Student: The target is a HEPN domain-containing protein from Frankiaceae: MSVMTPLEWQSVASERSRDAEVLHQAERSLAAAYMAWYTVECLAKALIAARGGTPPTGSGAGHDLALLLDLAGFRRSDFSVDIRTHYEQRTVGMRYEYEGTERHREQFRAAVDLAGRLTTRLRRVSARRDR

The starting design is a 65-residue minibinder: MTLIEEAKDLLEKVGDSPDLEFIINAARYMVEAAEDEEPTDDQRRALEEALEVLRDHVEELEKRQ

Predicted starting complex, target first:
Amino acid sequence: MSVMTPLEWQSVASERSRDAEVLHQAERSLAAAYMAWYTVECLAKALIAARGGTPPTGSGAGHDLALLLDLAGFRRSDFSVDIRTHYEQRTVGMRYEYEGTERHREQFRAAVDLAGRLTTRLRRVSARRDR
Amino acid sequence: MTLIEEAKDLLEKVGDSPDLEFIINAARYMVEAAEDEEPTDDQRRALEEALEVLRDHVEELEKRQ
Repeated sequence: MSVMTPLEWQSVASERSRDAEVLHQAERSLAAAYMAWYTVECLAKALIAARGGTPPTGSGAGHDLALLLDLAGFRRSDFSVDIRTHYEQRTVGMRYEYEGTERHREQFRAAVDLAGRLTTRLRRVSARRDR
Repeated sequence: MTLIEEAKDLLEKVGDSPDLEFIINAARYMVEAAEDEEPTDDQRRALEEALEVLRDHVEELEKRQ
């Protein structure tokens, strides 16, 4: 489709986050985590675009969280080993797993944390441009 | 005041701020998780970062009163 602005990416992220919240409250931890990772993808793409880059949107690179975070300006040292483990282990294969494992709840919490950290960076980029 | 107690206080005061949606969510779900389990070191650090933003926002809101 057309190239999206940072605000459009943030709007999609908000929609996916609301989906994730509904699923989390219904104790659908796998689906909640899956949607929360989409929130992170969208926010990373928003940040890439806000920094003047072109976020990847293809089926491979567009879903590679480690790549997206790198392009968004994060270093691996910005994250603990635990957080890196979660986002590096998130794959499309997650959709074939069964519901109810503690790993899915941990995935959800990691994704929500990353969304907050991405938003902090987006606010800093926006503040710099307004100066 | 404990980190969790401060988080609950700030979340109540910050209200609905779309600009901070994801930061509020991060703090809220961390508080929720803490009801069942002790937070990990990562979770504590993430919460501390979120609360720095929320503190600043609440201070700005209180100045407008």

How does it sit?

Tutor: All structures and binding effects here are computed, not measured. The binder's second helix lies against target helices, with Phe22, Ile23, Ala26 and Tyr29 supplying the packing. The preceding loop reaches target Arg123, and the third helix makes polar contacts with target Ser80 and Arg117.

Student: That is our parent sequence, then. In its second helix, Glu21 hydrogen-bonds to target Ser14. Does E21I retain less affinity?

Tutor: Yes, far less is predicted, and no reliable pose emerges. Isoleucine cannot make that side-chain hydrogen bond, which may be the reason.

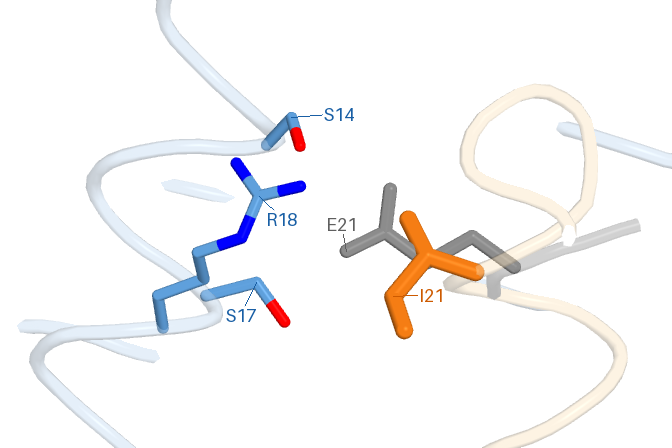
E21I near target Ser14, Ser17 and Arg18, with the old side chain gray, the new one orange and target residues blue. Dashes in these pictures mark polar contacts in a single prediction; a bond that most other predictions lack is treated as absent in the text.

Student: Binder Phe22 nestles among target Ala13, Ser14, Ser17, Thr39, Leu43 and Ala115, while binder Tyr29 meets target His24, Phe108 and Val112. Could F22W+Y29F cost some grip?

Tutor: Yes, the modelled grip loosens greatly, leaving the placement uncertain. Tryptophan may overfill the pocket, or the tyrosine hydroxyl may matter; this trial cannot separate them.

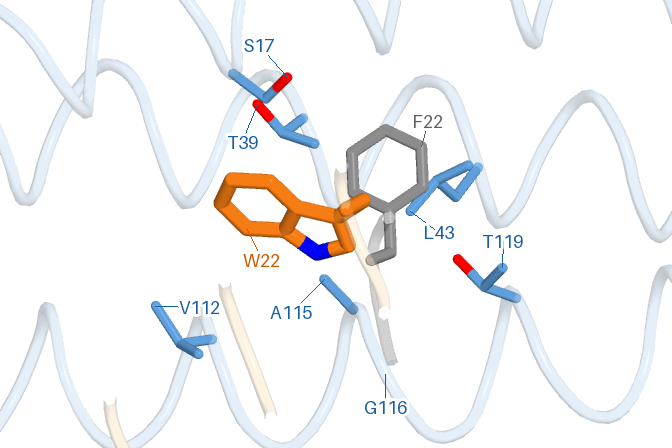
F22W among target Ser17, Thr39, Leu43 and Ala115.

Student: Leu20, in the binder's loop, rests on target Arg123. Would one anticipate weaker binding from L20Q?

Tutor: Yes, weaker binding is predicted, with no dependable pose. Leucine probably suits the hydrocarbon stretch of arginine better than polar glutamine does.

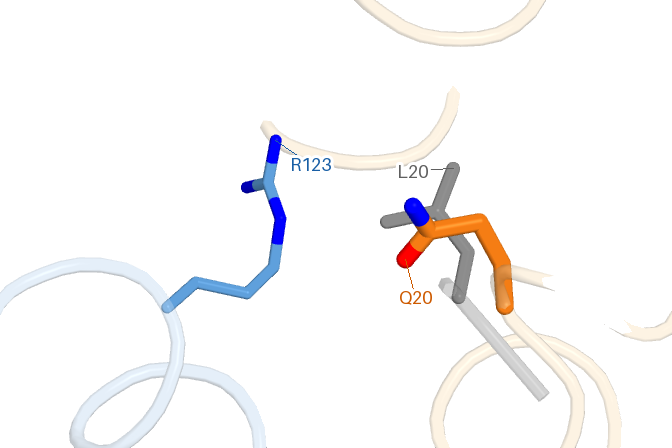
L20Q beside target Arg123.

Student: Binder Asp19, in that loop, and Glu49, in the third helix, form salt bridges with target Arg123 and Arg117 respectively. How would you characterise D19W+E49D?

Tutor: Neutral: predicted binding is about the same, so the parent sequence stays. Trp19 grazes target Arg123, and Asp49 has no lasting partner. Binder Asp42 now pairs with target Arg117, perhaps compensating.

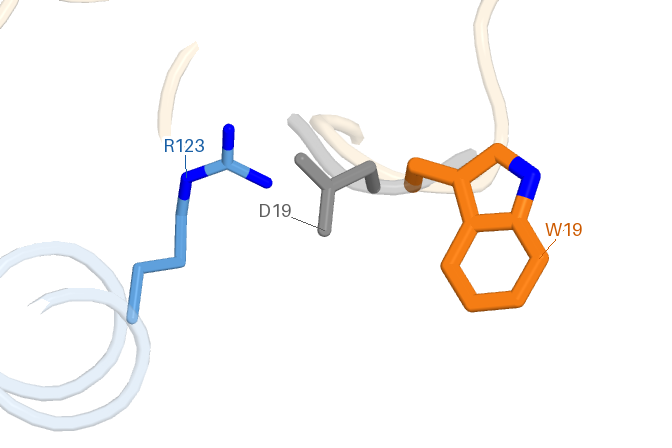
D19W beside target Arg123.

Student: Back to binder Phe22, in its pocket by target Leu43 and Ala115. Does F22H lose affinity?

Tutor: No, it gains predicted affinity, and the change joins the parent sequence. His22 still lies against target Leu43 and Ala115, while binder Asp42 settles onto target Ser80. A smaller, more polar ring may suit a pocket partly lined by serine and threonine.

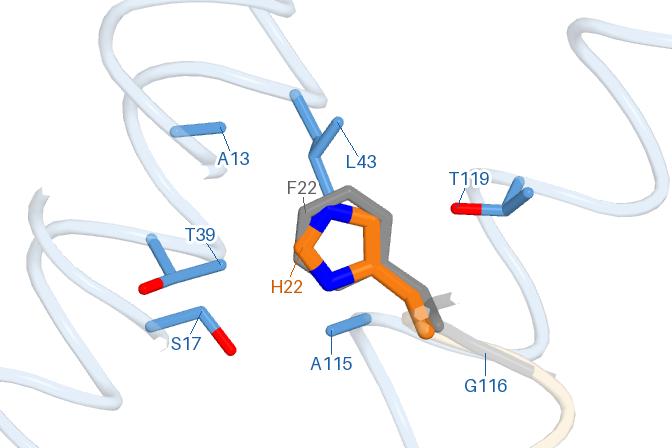
F22H among target Ala13, Ser17, Thr39, Leu43 and Ala115.

Student: Binder Tyr29 covers target His24, Phe108 and Val112. Does Y29M retain less affinity than the new parent sequence?

Tutor: No, about the same is predicted, and the change is not kept. Met29 leans on target Arg109 and Val112, so a flexible hydrophobic chain can apparently replace the ring.

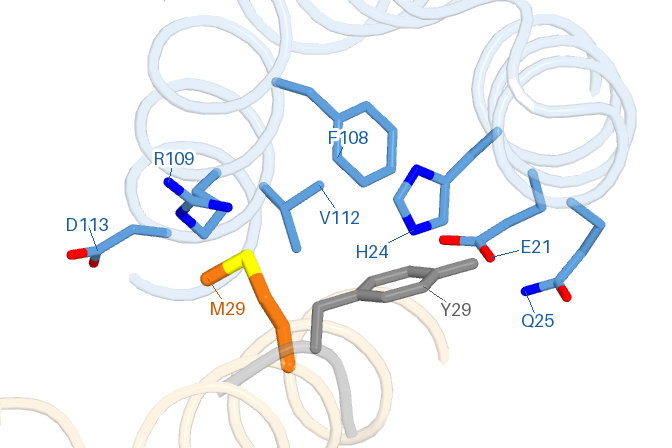
Y29M near target His24, Phe108, Arg109 and Val112.

Student: Binder Ile23 sits against target Gly116 and Thr119. Could I23M cost some grip?

Tutor: Yes, the predicted grip loosens sharply, and no convincing pose remains. Compact, branched isoleucine may fit the shallow surface by that glycine better than a longer chain.

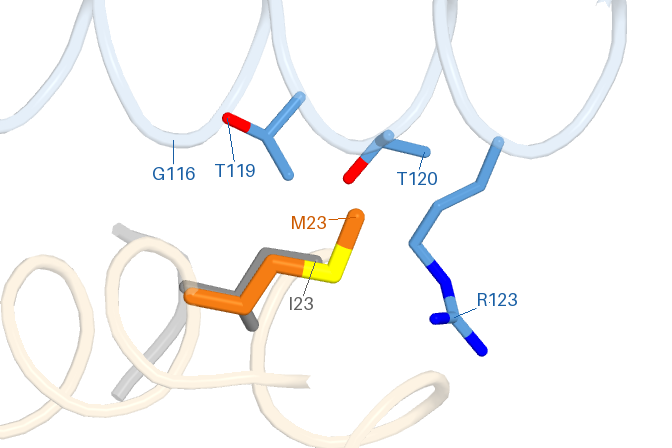
I23M overlaid on the parent sequence's pose, near target Gly116, Thr119 and Thr120.

Student: Binder Met30, in the second helix, and Ala50, in the third, have no persistent target contacts. Would one anticipate weaker binding from M30K+A50M?

Tutor: No, far better binding is predicted, and both changes enter the parent sequence. Lys30 forms a salt bridge with target Asp113, despite the nearby positive charge of target Arg117. Met50 lies across target Gly116 and Arg117. Binder Gln43, Ala46 and Val53 also gain contacts, suggesting that the third helix engages more fully. This trial cannot divide the credit between the changes.

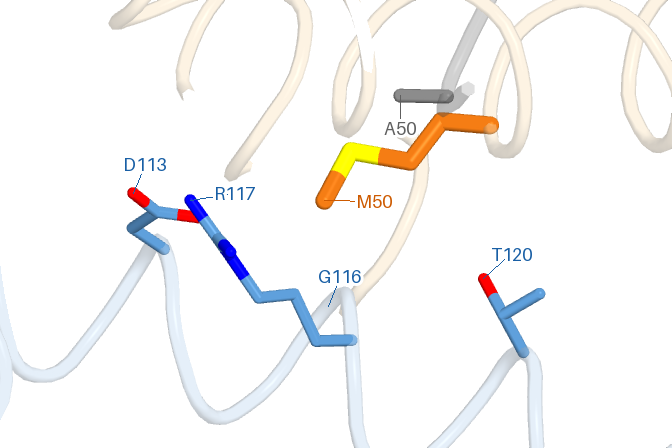
A50M near target Asp113, Gly116, Arg117 and Thr120.

Student: Binder Asp42 now touches target Ser80 and pairs with target Arg117, while binder Glu49 pairs with target Arg124. How would you characterise D42V+E49Q?

Tutor: Very unfavourable: computed binding suffers heavily. Val42 only brushes target Asp78 and Ser80, and Gln49 skims target Thr120 and Arg124. Losing both salt bridges to this arginine-rich face is a plausible cause.

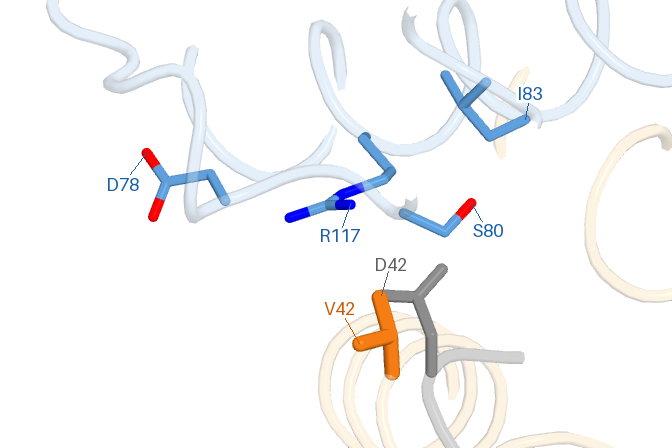
D42V near target Asp78, Ser80, Ile83 and Arg117.

Student: Next to binder Asp42 and its salt bridge, Gln43 hydrogen-bonds to target Asp113. Does D42N+Q43I lose affinity?

Tutor: No, predicted affinity is roughly preserved, though neither change is kept. Asn42 hydrogen-bonds to the target's Arg117 and Asp78 backbone, and rests on its Phe79 and Ser80. Ile43 makes only glancing contacts. Neutral hydrogen bonds may therefore substitute for the charge at binder position 42.

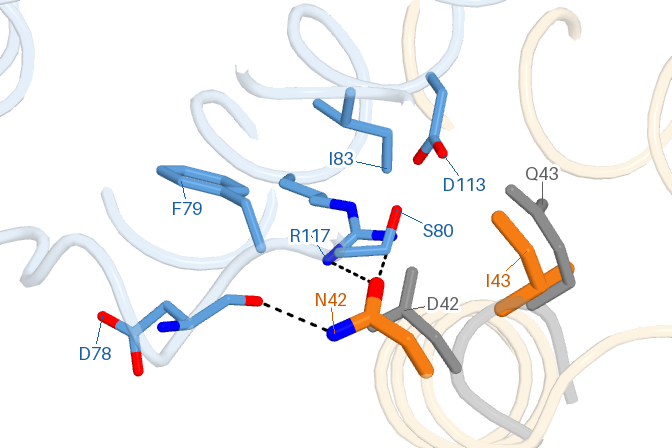
D42N+Q43I near target Asp78, Phe79, Ser80, Asp113 and Arg117.

Student: Binder Ile23 rests on target Thr119, and Val53, in the binder's third helix, on target Arg123. Does I23W+V53F retain less affinity?

Tutor: Yes, far less, by prediction. Trp23 meets target Gly116 and Thr120, while Phe53 finds no stable contact. The bulky rings may disturb how the helices sit, though neither is tested alone.

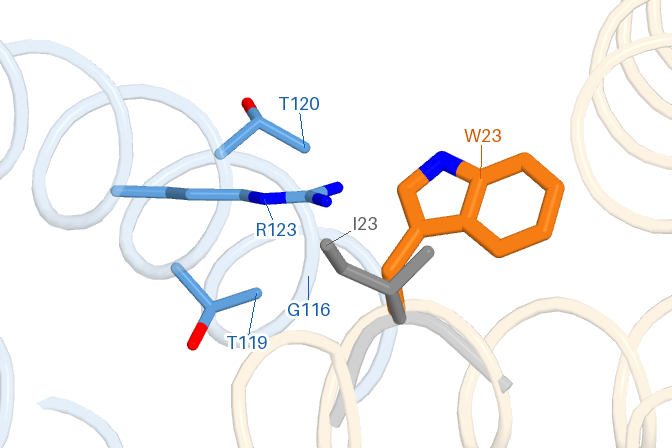
I23W near target Gly116, Thr119, Thr120 and Arg123.

Student: Binder Asp19 now just grazes target Thr119 and Arg123, and binder Ala46 lies against target Arg117. Could D19E+A46S cost some grip?

Tutor: No, the modelled grip stays much as before, and the parent sequence stands. Glu19 remains marginal, and Ser46 hydrogen-bonds to target Arg117. Serine seems small enough to fit there.

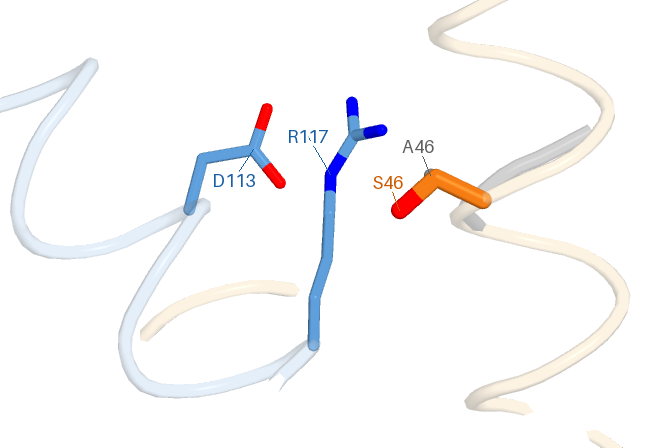
A46S beside target Asp113 and Arg117.

Student: Binder Glu21 engages target Ser14 and Arg18, and binder Gln43 bonds to target Asp113. Would one anticipate weaker binding from E21V+Q43L?

Tutor: Yes, much weaker binding is expected. Val21 scarcely reaches target Ser14, and Leu43 has no regular partner. Since E21I fares badly alone and Ile43 is tolerated alongside Asn42, valine is the likelier cause.

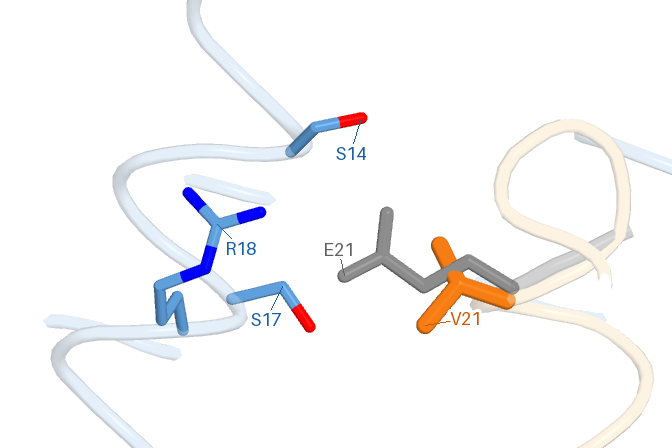
E21V near target Ser14, Ser17 and Arg18.

Student: Binder His22 contacts target Ala13, Leu43 and Ala115, and binder Lys30 pairs with target Asp113. How would you characterise H22I+K30R?

Tutor: Unfavourable: predicted binding suffers. Ile22 still occupies the pocket, against target Ser17, Leu43 and Ala115, but Arg30 hardly meets target Asp113. The lost salt bridge, the altered pocket fit or both could be responsible.

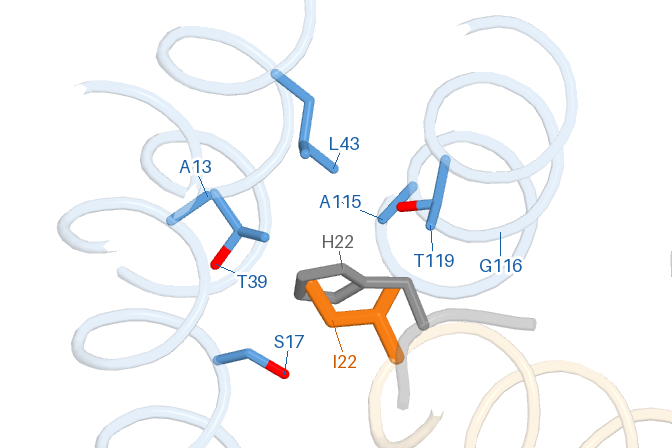
H22I among target Ala13, Ser17, Leu43 and Ala115.

Student: Consider binder Lys30 alone, with its bridge to target Asp113. Does K30L lose affinity?

Tutor: Yes, a large loss is predicted. Leu30 holds no consistent contact, and binder Gln43 also loses its bond to target Asp113. Because Met50 is still present, this suggests the lysine matters in itself.

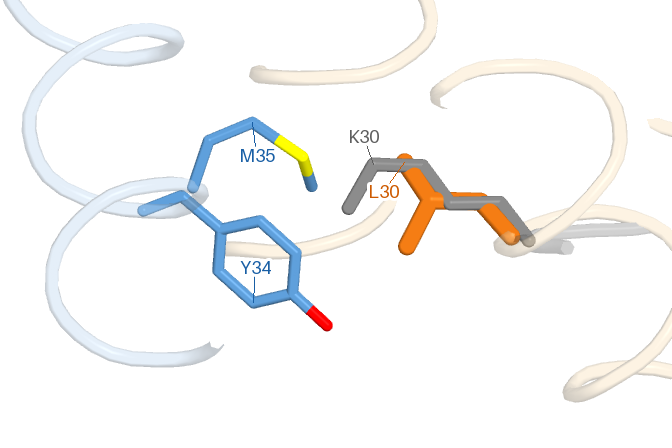
K30L with the parent binder overlaid on the variant's pose, showing target Tyr34 and Met35.

Student: Glu32, in the binder's second helix, lightly touches target Arg109. Does E32R retain less affinity?

Tutor: No, computed affinity is about the same, and Glu32 stays. Arg32 makes no lasting contact, so the position is probably too peripheral for charge reversal to matter.

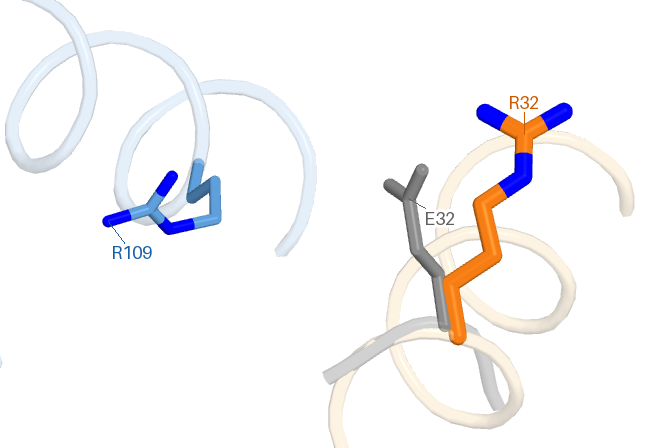
E32R near target Arg109.

Student: Binder Glu21 has its hydrogen bond to target Ser14 and salt bridge to target Arg18. Could E21Q cost some grip?

Tutor: No, the predicted grip is comparable, and the parent sequence is unchanged. Gln21 hydrogen-bonds to target Ser17 instead. Set beside isoleucine and valine, this suggests that hydrogen bonding matters more here than charge.

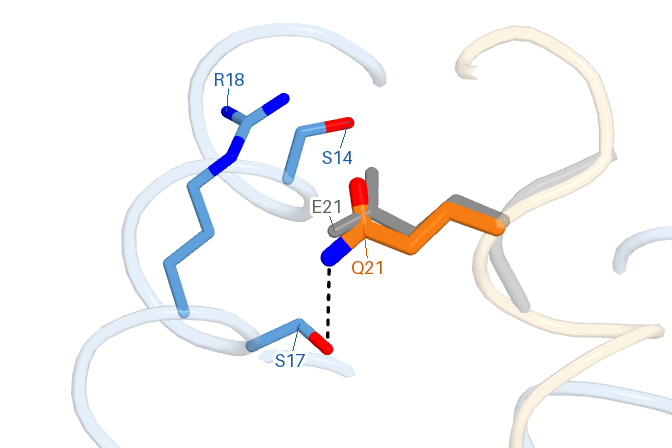
E21Q near target Ser14, Ser17 and Arg18.

Student: Binder Ala46 sits against target Arg117. Would one anticipate weaker binding from A46Q?

Tutor: Yes, weaker binding is predicted. Gln46 both touches and hydrogen-bonds to target Arg117, but binder Gln43 loses its bond to target Asp113. Unlike serine, the longer chain may crowd its neighbours.

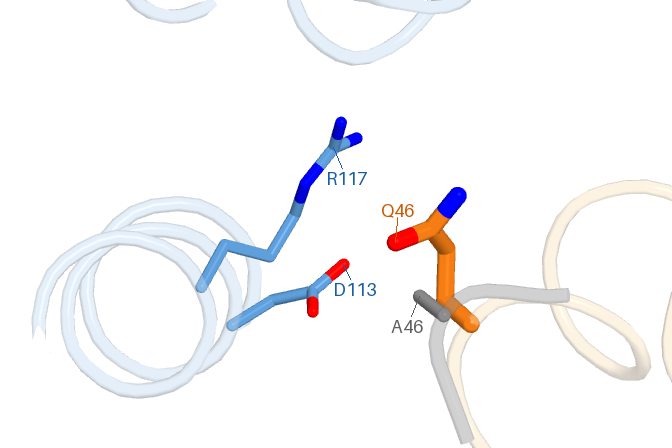
A46Q beside target Asp113 and Arg117.

Student: Which design comes out best?

Tutor: The one carrying F22H+M30K+A50M, which has a confidently modelled interface and far better predicted binding than the start: MTLIEEAKDLLEKVGDSPDLEHIINAARYKVEAAEDEEPTDDQRRALEEMLEVLRDHVEELEKRQ

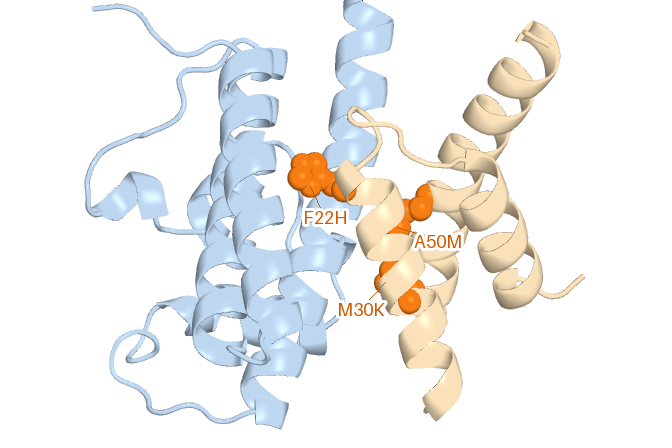
The final complex, with the target pale blue, the binder pale orange and side chains that differ from the start as orange spheres.

Student: What does this target want from a binder?

Tutor: In the binder's loop and second helix, the predictions favour leucine at 20 against target Arg123, a hydrogen-bonding side chain at 21, histidine at 22 in the pocket by target Leu43 and Ala115, and isoleucine at 23. Position 29 accepts tyrosine or methionine, while 30 does best with lysine facing target Asp113.

In the third helix, they favour a polar partner for target Arg117 at 42 and a small residue at 46. Binder Glu49, Met50 and Val53 complete that face, though their separate contributions are unresolved. The predictions argue against hydrophobic replacements at 21 or 30 and longer side chains at 23 or 46, even where these offer a new contact.